# Stepwise mutation of a minibinder against a bacterial toxin

The target is a toxin from Alphaproteobacteria.

Target sequence: MNNYRLSTQAENEILDIFLYGIERFGLNQARLYKDGMESCFQLLGNNPRMGRSATIVGEGIRRHEHGSHVIFYETDGSGVLILTIVHGRSIRRLKL

Starting binder sequence: NIADMFNEDAQREARRIAREGLKMLRKAAKKDAQAAIAAVIKLRRIAKKHMDRHPHNKVVKRTLGGFNAQVAHILFKKLDEDEAAQRQ

Predicted starting complex, target first:
Amino acid sequence: MNNYRLSTQAENEILDIFLYGIERFGLNQARLYKDGMESCFQLLGNNPRMGRSATIVGEGIRRHEHGSHVIFYETDGSGVLILTIVHGRSIRRLKL
Amino acid sequence: NIADMFNEDAQREARRIAREGLKMLRKAAKKDAQAAIAAVIKLRRIAKKHMDRHPHNKVVKRTLGGFNAQVAHILFKKLDEDEAAQRQ
Repeated sequence: MNNYRLSTQAENEILDIFLYGIERFGLNQARLYKDGMESCFQLLGNNPRMGRSATIVGEGIRRHEHGSHVIFYETDGSGVLILTIVHGRSIRRLKL
Repeated sequence: NIADMFNEDAQREARRIAREGLKMLRKAAKKDAQAAIAAVIKLRRIAKKHMDRHPHNKVVKRTLGGFNAQVAHILFKKLDEDEAAQRQ
């Protein structure tokens, strides 16, 4: 059962991450990273509470790290809604 | 700017960018994956520029957000197809 949805913002961020990955590391590495992130979304959808509570961002929002990024999400019916995906540099800059 | 929120010409242009952009991407994807990637980079720049010009127009943002999602789908499908063919 695939219990996740992507926000429009998250969809755009995934493409940006992929294109950056191609430029920096090549297509094969970008593909592996994207596939791993999608597997992570499936895991979160099947285990909505596995991420840590992200109280600084807002009530009901959770976070989970994948590689160099942090996935912010919330519960959504029986699964999750992936809200945004933020690079570690941005996490430090935004004091998240 | 309130006028930007209701700018119908900007909304019409967003729909044209999406329609013509998808045509260009599909044509590029038929050629090869490298052409598709180059098209995606160009199209995202054009969409971002239009959204930046109309930051308060929710219709423009929604239209080009949907366009970007469709662009991603087409690109990833092409890359999946090429990978499958390469394994044979």

All structures and binding outcomes here are computational predictions, and none has been measured.

## E to W at position 83

Binder E83, in helix 3, forms a salt bridge with target R31. With tryptophan here, predicted affinity is about the same, and the starting sequence remains the working design. The ring rests against R31, perhaps making up for the lost charge pair.

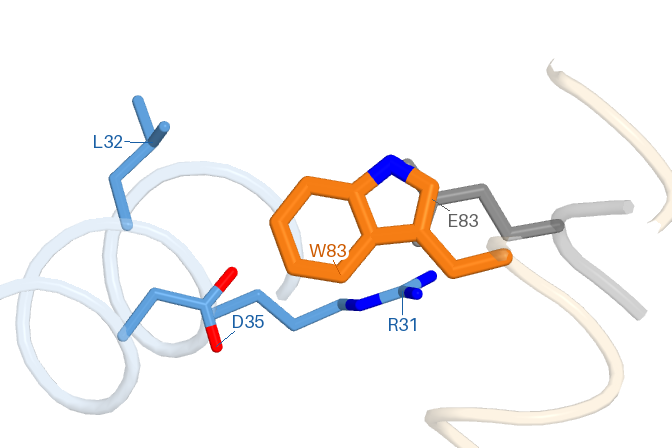
E to W at position 83, with the old side chain gray, the new one orange and target R31, L32 and D35 blue. Here and below, any dashes link polar atoms that lie close in one sampled model; the discussion ignores those that don't recur across predictions.

## I to M at position 41

In helix 2, binder I41 has no consistent contact with the target. Methionine is favored by the calculation and joins the working design. It touches target L19 and E23, probably because its longer, unbranched chain reaches farther.

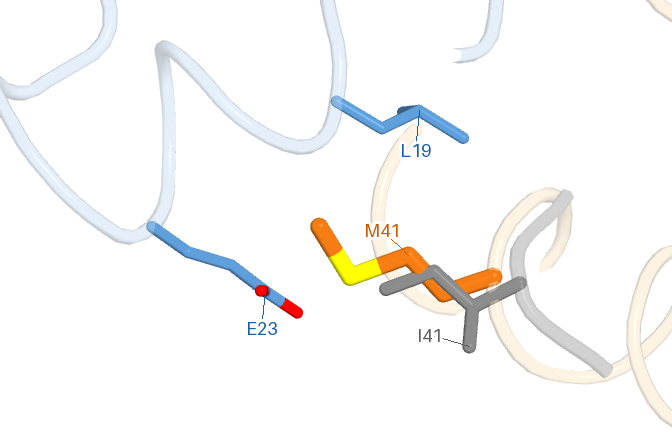
I to M at position 41, with target L19 and E23.

## M to L at position 41

Leucine now replaces the methionine lying against target L19 and E23. Predicted affinity is lower, so M41 stays. Leucine keeps L19 but loses E23, while binder F76 gains contact with target I14. Like isoleucine, leucine may be too short here.

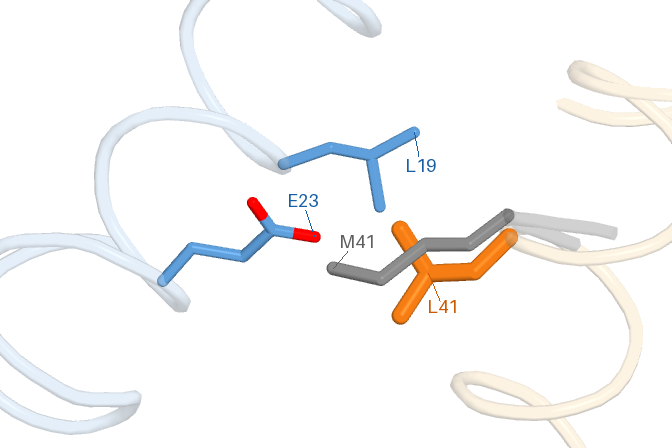
M to L at position 41, with target L19 and E23.

## Q to L at position 34

Binder Q34, in helix 2, has no lasting partner on the target. The leucine variant is disfavored by the calculation and set aside. It only grazes target L27, and the contacts do not explain the loss.

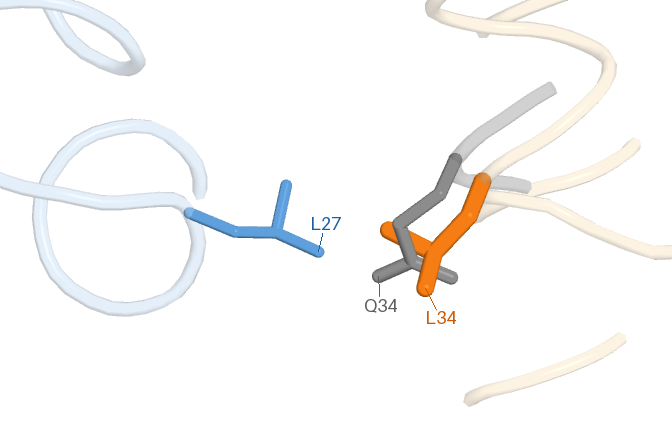
Q to L at position 34, with target L27.

## D to E at position 9

Binder D9 lies in helix 1, away from the target. Glutamate leaves predicted affinity essentially unchanged and is not adopted. It also stays out of contact, so lengthening this acidic side chain probably matters little.

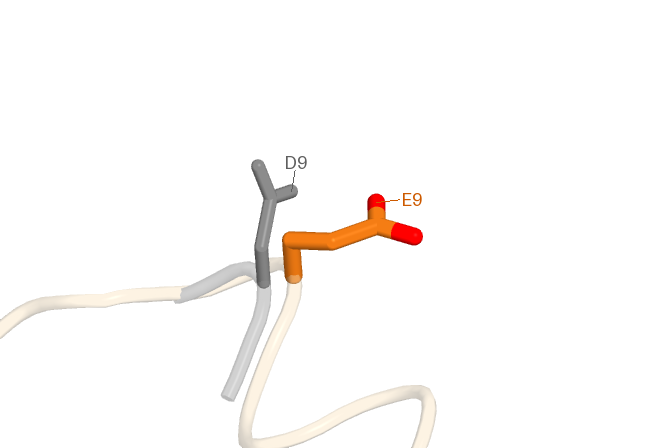
D to E at position 9, with no target residue close enough to draw.

## D to W at position 82

Binder D82, in helix 3, makes no persistent target contact. Tryptophan is predicted to destabilize the complex, and D82 is retained. The ring does reach target L27, but that contact may not repay the cost of replacing a charged group with a bulky, greasy one.

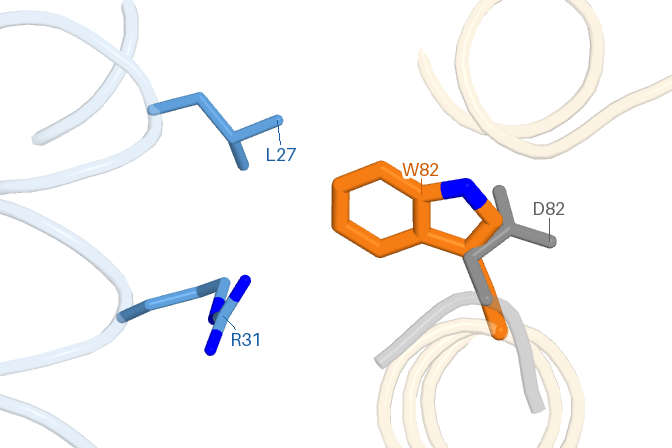
D to W at position 82, with target L27 and R31.

## M to Y at position 41

This variant puts an aromatic ring where binder M41 meets target L19 and E23. The calculation rates the two about equally, so methionine remains. Tyrosine leans on L19 and hydrogen bonds to its backbone, while binder F76 picks up target I14. A different far-reaching side chain can apparently serve as well.

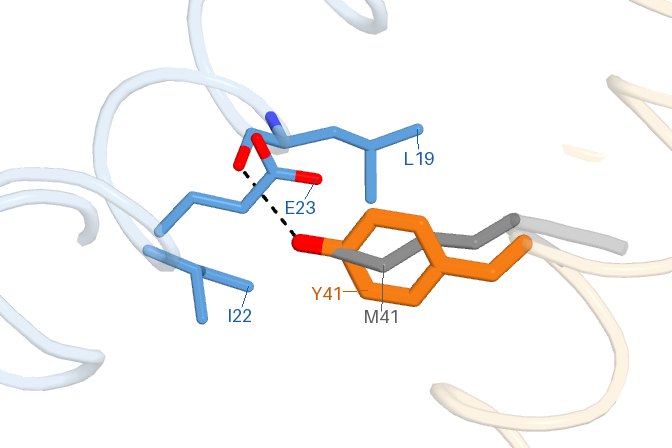
M to Y at position 41, with target L19, I22 and E23.

## L to W at position 79

Binder L79, in helix 3, sits against target F18 and makes a backbone hydrogen bond to target R31. Tryptophan is expected to reduce affinity sharply and is rejected. The variant cannot be placed reliably on the target, possibly because the ring is too large for the space beside F18.

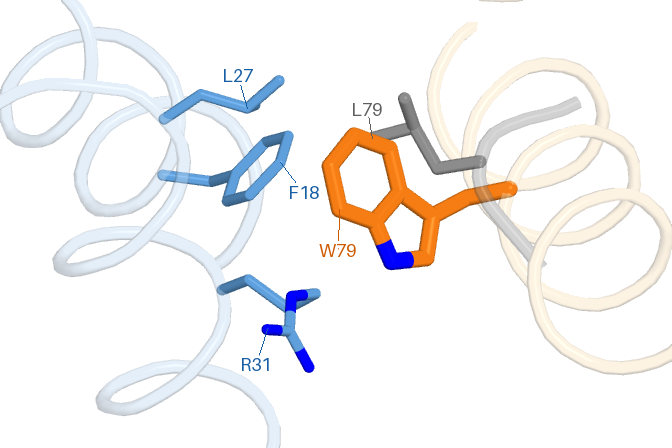
L to W at position 79, with target F18, L27 and R31.

## V to L at position 40

From helix 2, binder V40 touches target L15 and L19. With leucine the modelled interface deteriorates, so the mutation is dropped. The predicted arrangement is too uncertain to assign contacts, but the extra bulk may crowd the target's leucines.

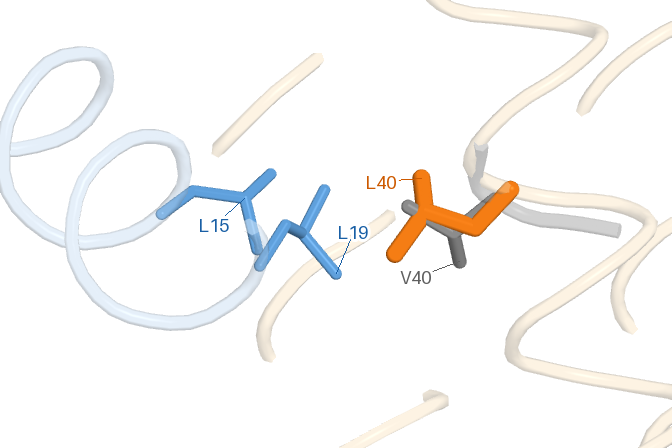
V to L at position 40, with target L15 and L19.

## A to K at position 72

Binder A72, in helix 3, contacts target L15. Lysine is predicted to stabilize the complex and is carried forward. It stretches along target E11, I14 and L15 and forms a salt bridge with E11. A hydrocarbon stem with a positive tip plausibly suits this hydrophobic patch and its acidic edge.

Elsewhere, binder A69 and F76 gain contact with target E11 and I14, respectively, and binder D80 pairs with target K34. Binder M41 loses target E23, and binder F76 loses target L15.

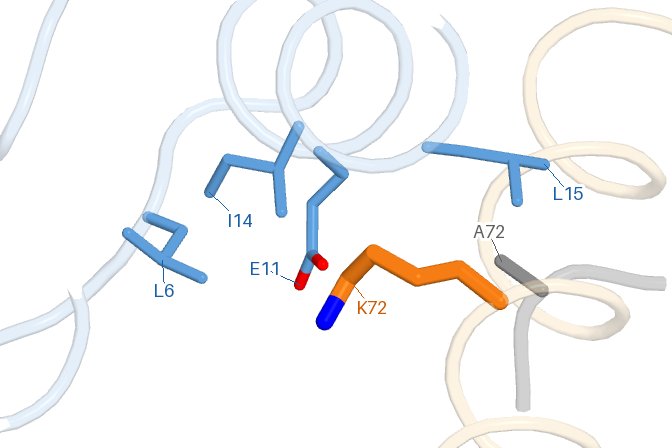
A to K at position 72, with target L6, E11, I14 and L15.

## L to R at position 79

In the working design, binder L79 rests against target F18 and R31. Arginine is strongly disfavored by the calculation, and leucine stays. No dependable bound arrangement emerges. A long, positive side chain may fit poorly beside F18 and be repelled by R31.

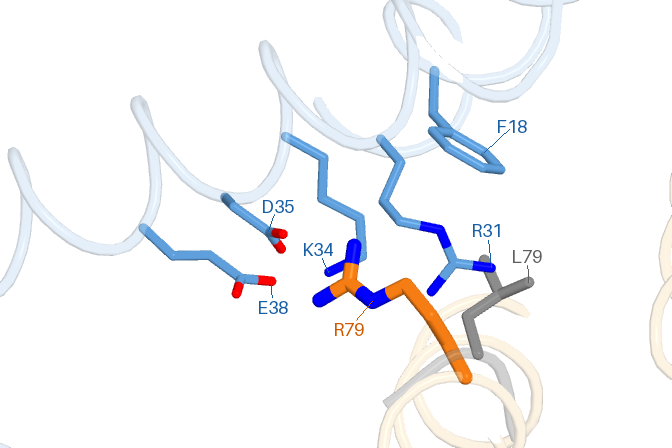
L to R at position 79, overlaid on the earlier design's pose, with target F18, R31, K34, D35 and E38.

## V to A at position 40

This mutation trims the binder valine that touches target L15 and L19. Predicted affinity is much higher, and A40 enters the working design. Alanine only brushes L19, while binder G65 gains a backbone hydrogen bond to target N12. Together with the leucine result, this suggests a tight spot where a smaller side chain lets the helices settle together.

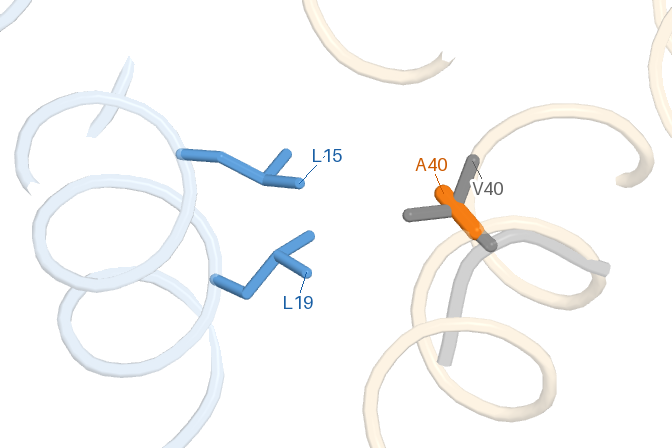
V to A at position 40, with target L15 and L19.

## N to L at position 68

Binder N68, in helix 3, touches target N12 and hydrogen bonds to it. Leucine is expected to enhance affinity and is kept. It gives up the hydrogen bond but contacts both N12 and target L15, and covering that hydrophobic surface is probably worth more. Target D16 also gains packing from binder R44 and a salt bridge from binder K48.

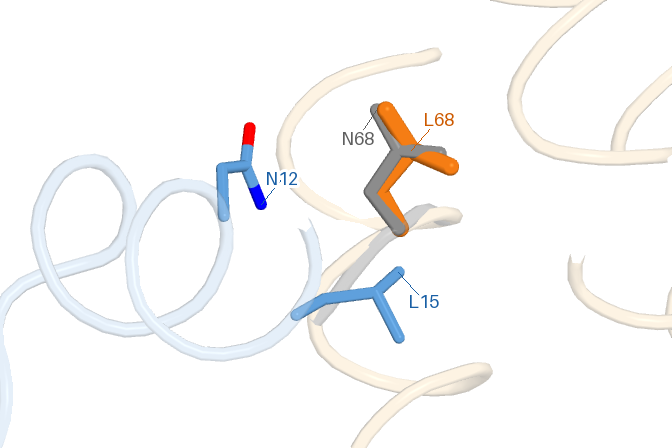
N to L at position 68, with target N12 and L15.

## F to D at position 76

The ring of binder F76, in helix 3, lies against target I14, F18 and K34. Aspartate lowers predicted affinity, so F76 is retained. The acid forms a salt bridge with K34 but sits near the negative charge of target E38. Lost hydrophobic packing and repulsion likely outweigh the new pair.

Binder K72 and D80 also lose their salt bridges, and binder R44 its packing against target D16. Binder M41 regains target E23, and binder H73 hydrogen bonds to target E11.

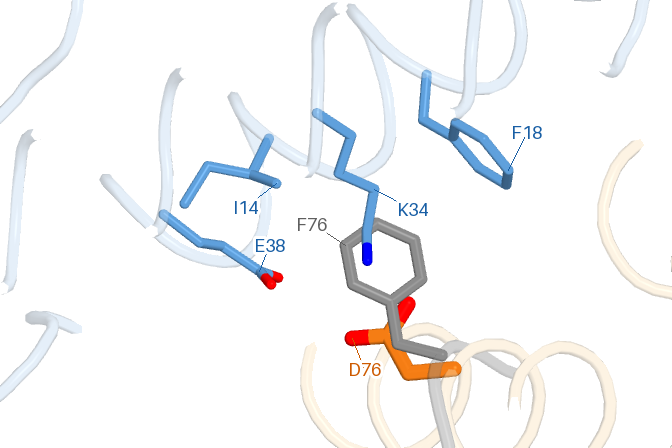
F to D at position 76, with target I14, F18, K34 and E38.

## L to E at position 79

Here glutamate replaces the binder leucine that contacts target F18. The modelled interface deteriorates, and the variant is discarded. Glutamate still touches F18 and adds a salt bridge with target R31. Considered alongside tryptophan and arginine, it suggests that this site prefers a medium-sized, nonpolar side chain.

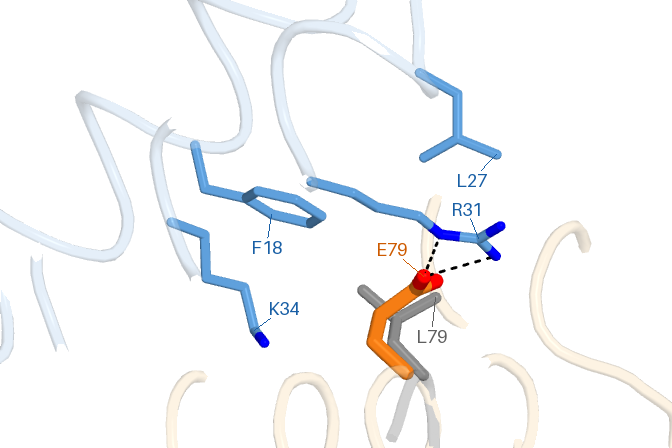
L to E at position 79, with target F18, L27, R31 and K34.

## M to K at position 41

Binder M41 now contacts target L19 and I22. Predicted affinity hardly moves with lysine, and the working design keeps methionine. Lysine retains only L19, its long, flexible stem presumably standing in for methionine's.

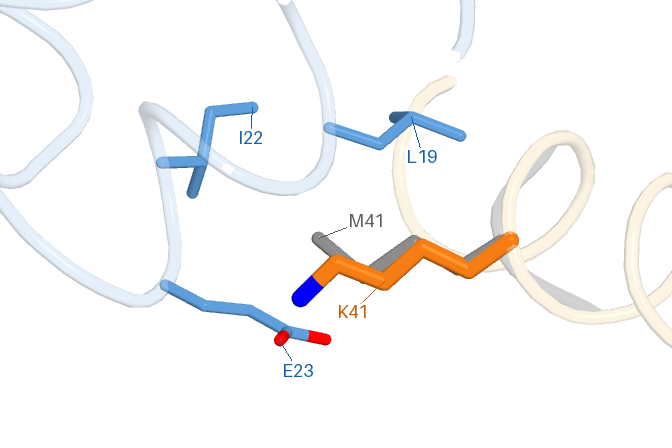
M to K at position 41, with target L19, I22 and E23.

## The final design

The best design combines I to M at position 41, A to K at position 72, V to A at position 40 and N to L at position 68. Its predicted affinity is far higher than that of the start, and its interface is modelled with confidence.

Final binder sequence: NIADMFNEDAQREARRIAREGLKMLRKAAKKDAQAAIAAAMKLRRIAKKHMDRHPHNKVVKRTLGGFLAQVKHILFKKLDEDEAAQRQ

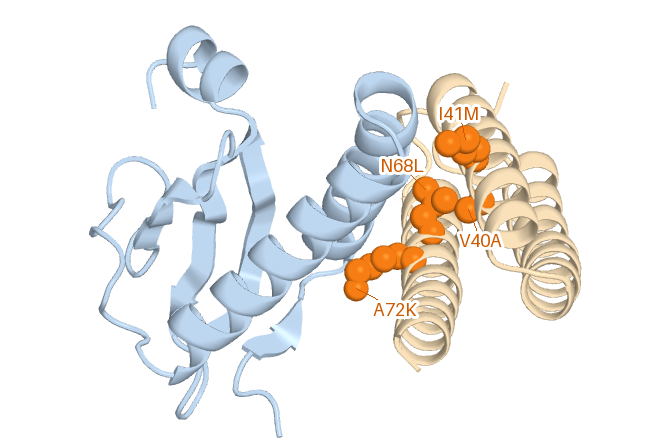
The final complex, with the target pale blue, the binder pale orange and side chains that differ from the start as orange spheres.

## What this target wants from a binder

The predictions favor a binder whose helices 2 and 3 cover the hydrophobic stripe of target I14, L15, F18, L19 and I22. On the binder, they prefer leucine at 68 and 79, phenylalanine at 76 and a small residue at 40. Position 41 appears to need reach, with methionine, tyrosine and lysine faring similarly. Binder I37, V71 and L75 add nonpolar contacts, though no variant tests them.

Complementary charges border this stripe in the model. Lysine is favored at binder position 72, where it combines packing with a salt bridge to target E11. Binder R44 and K48 pair with target D16, binder D80 with target K34, and binder D82 with target R31.

The calculations disfavor bulk at binder position 40, shorter branched chains at 41, aspartate at 76, and large or charged residues at 79. They also discourage leucine at 34 and tryptophan at 82, both near target L27. In these models, a salt bridge accompanies a gain when it adds to hydrophobic packing, but does not make up for removing a well-fitted nonpolar side chain.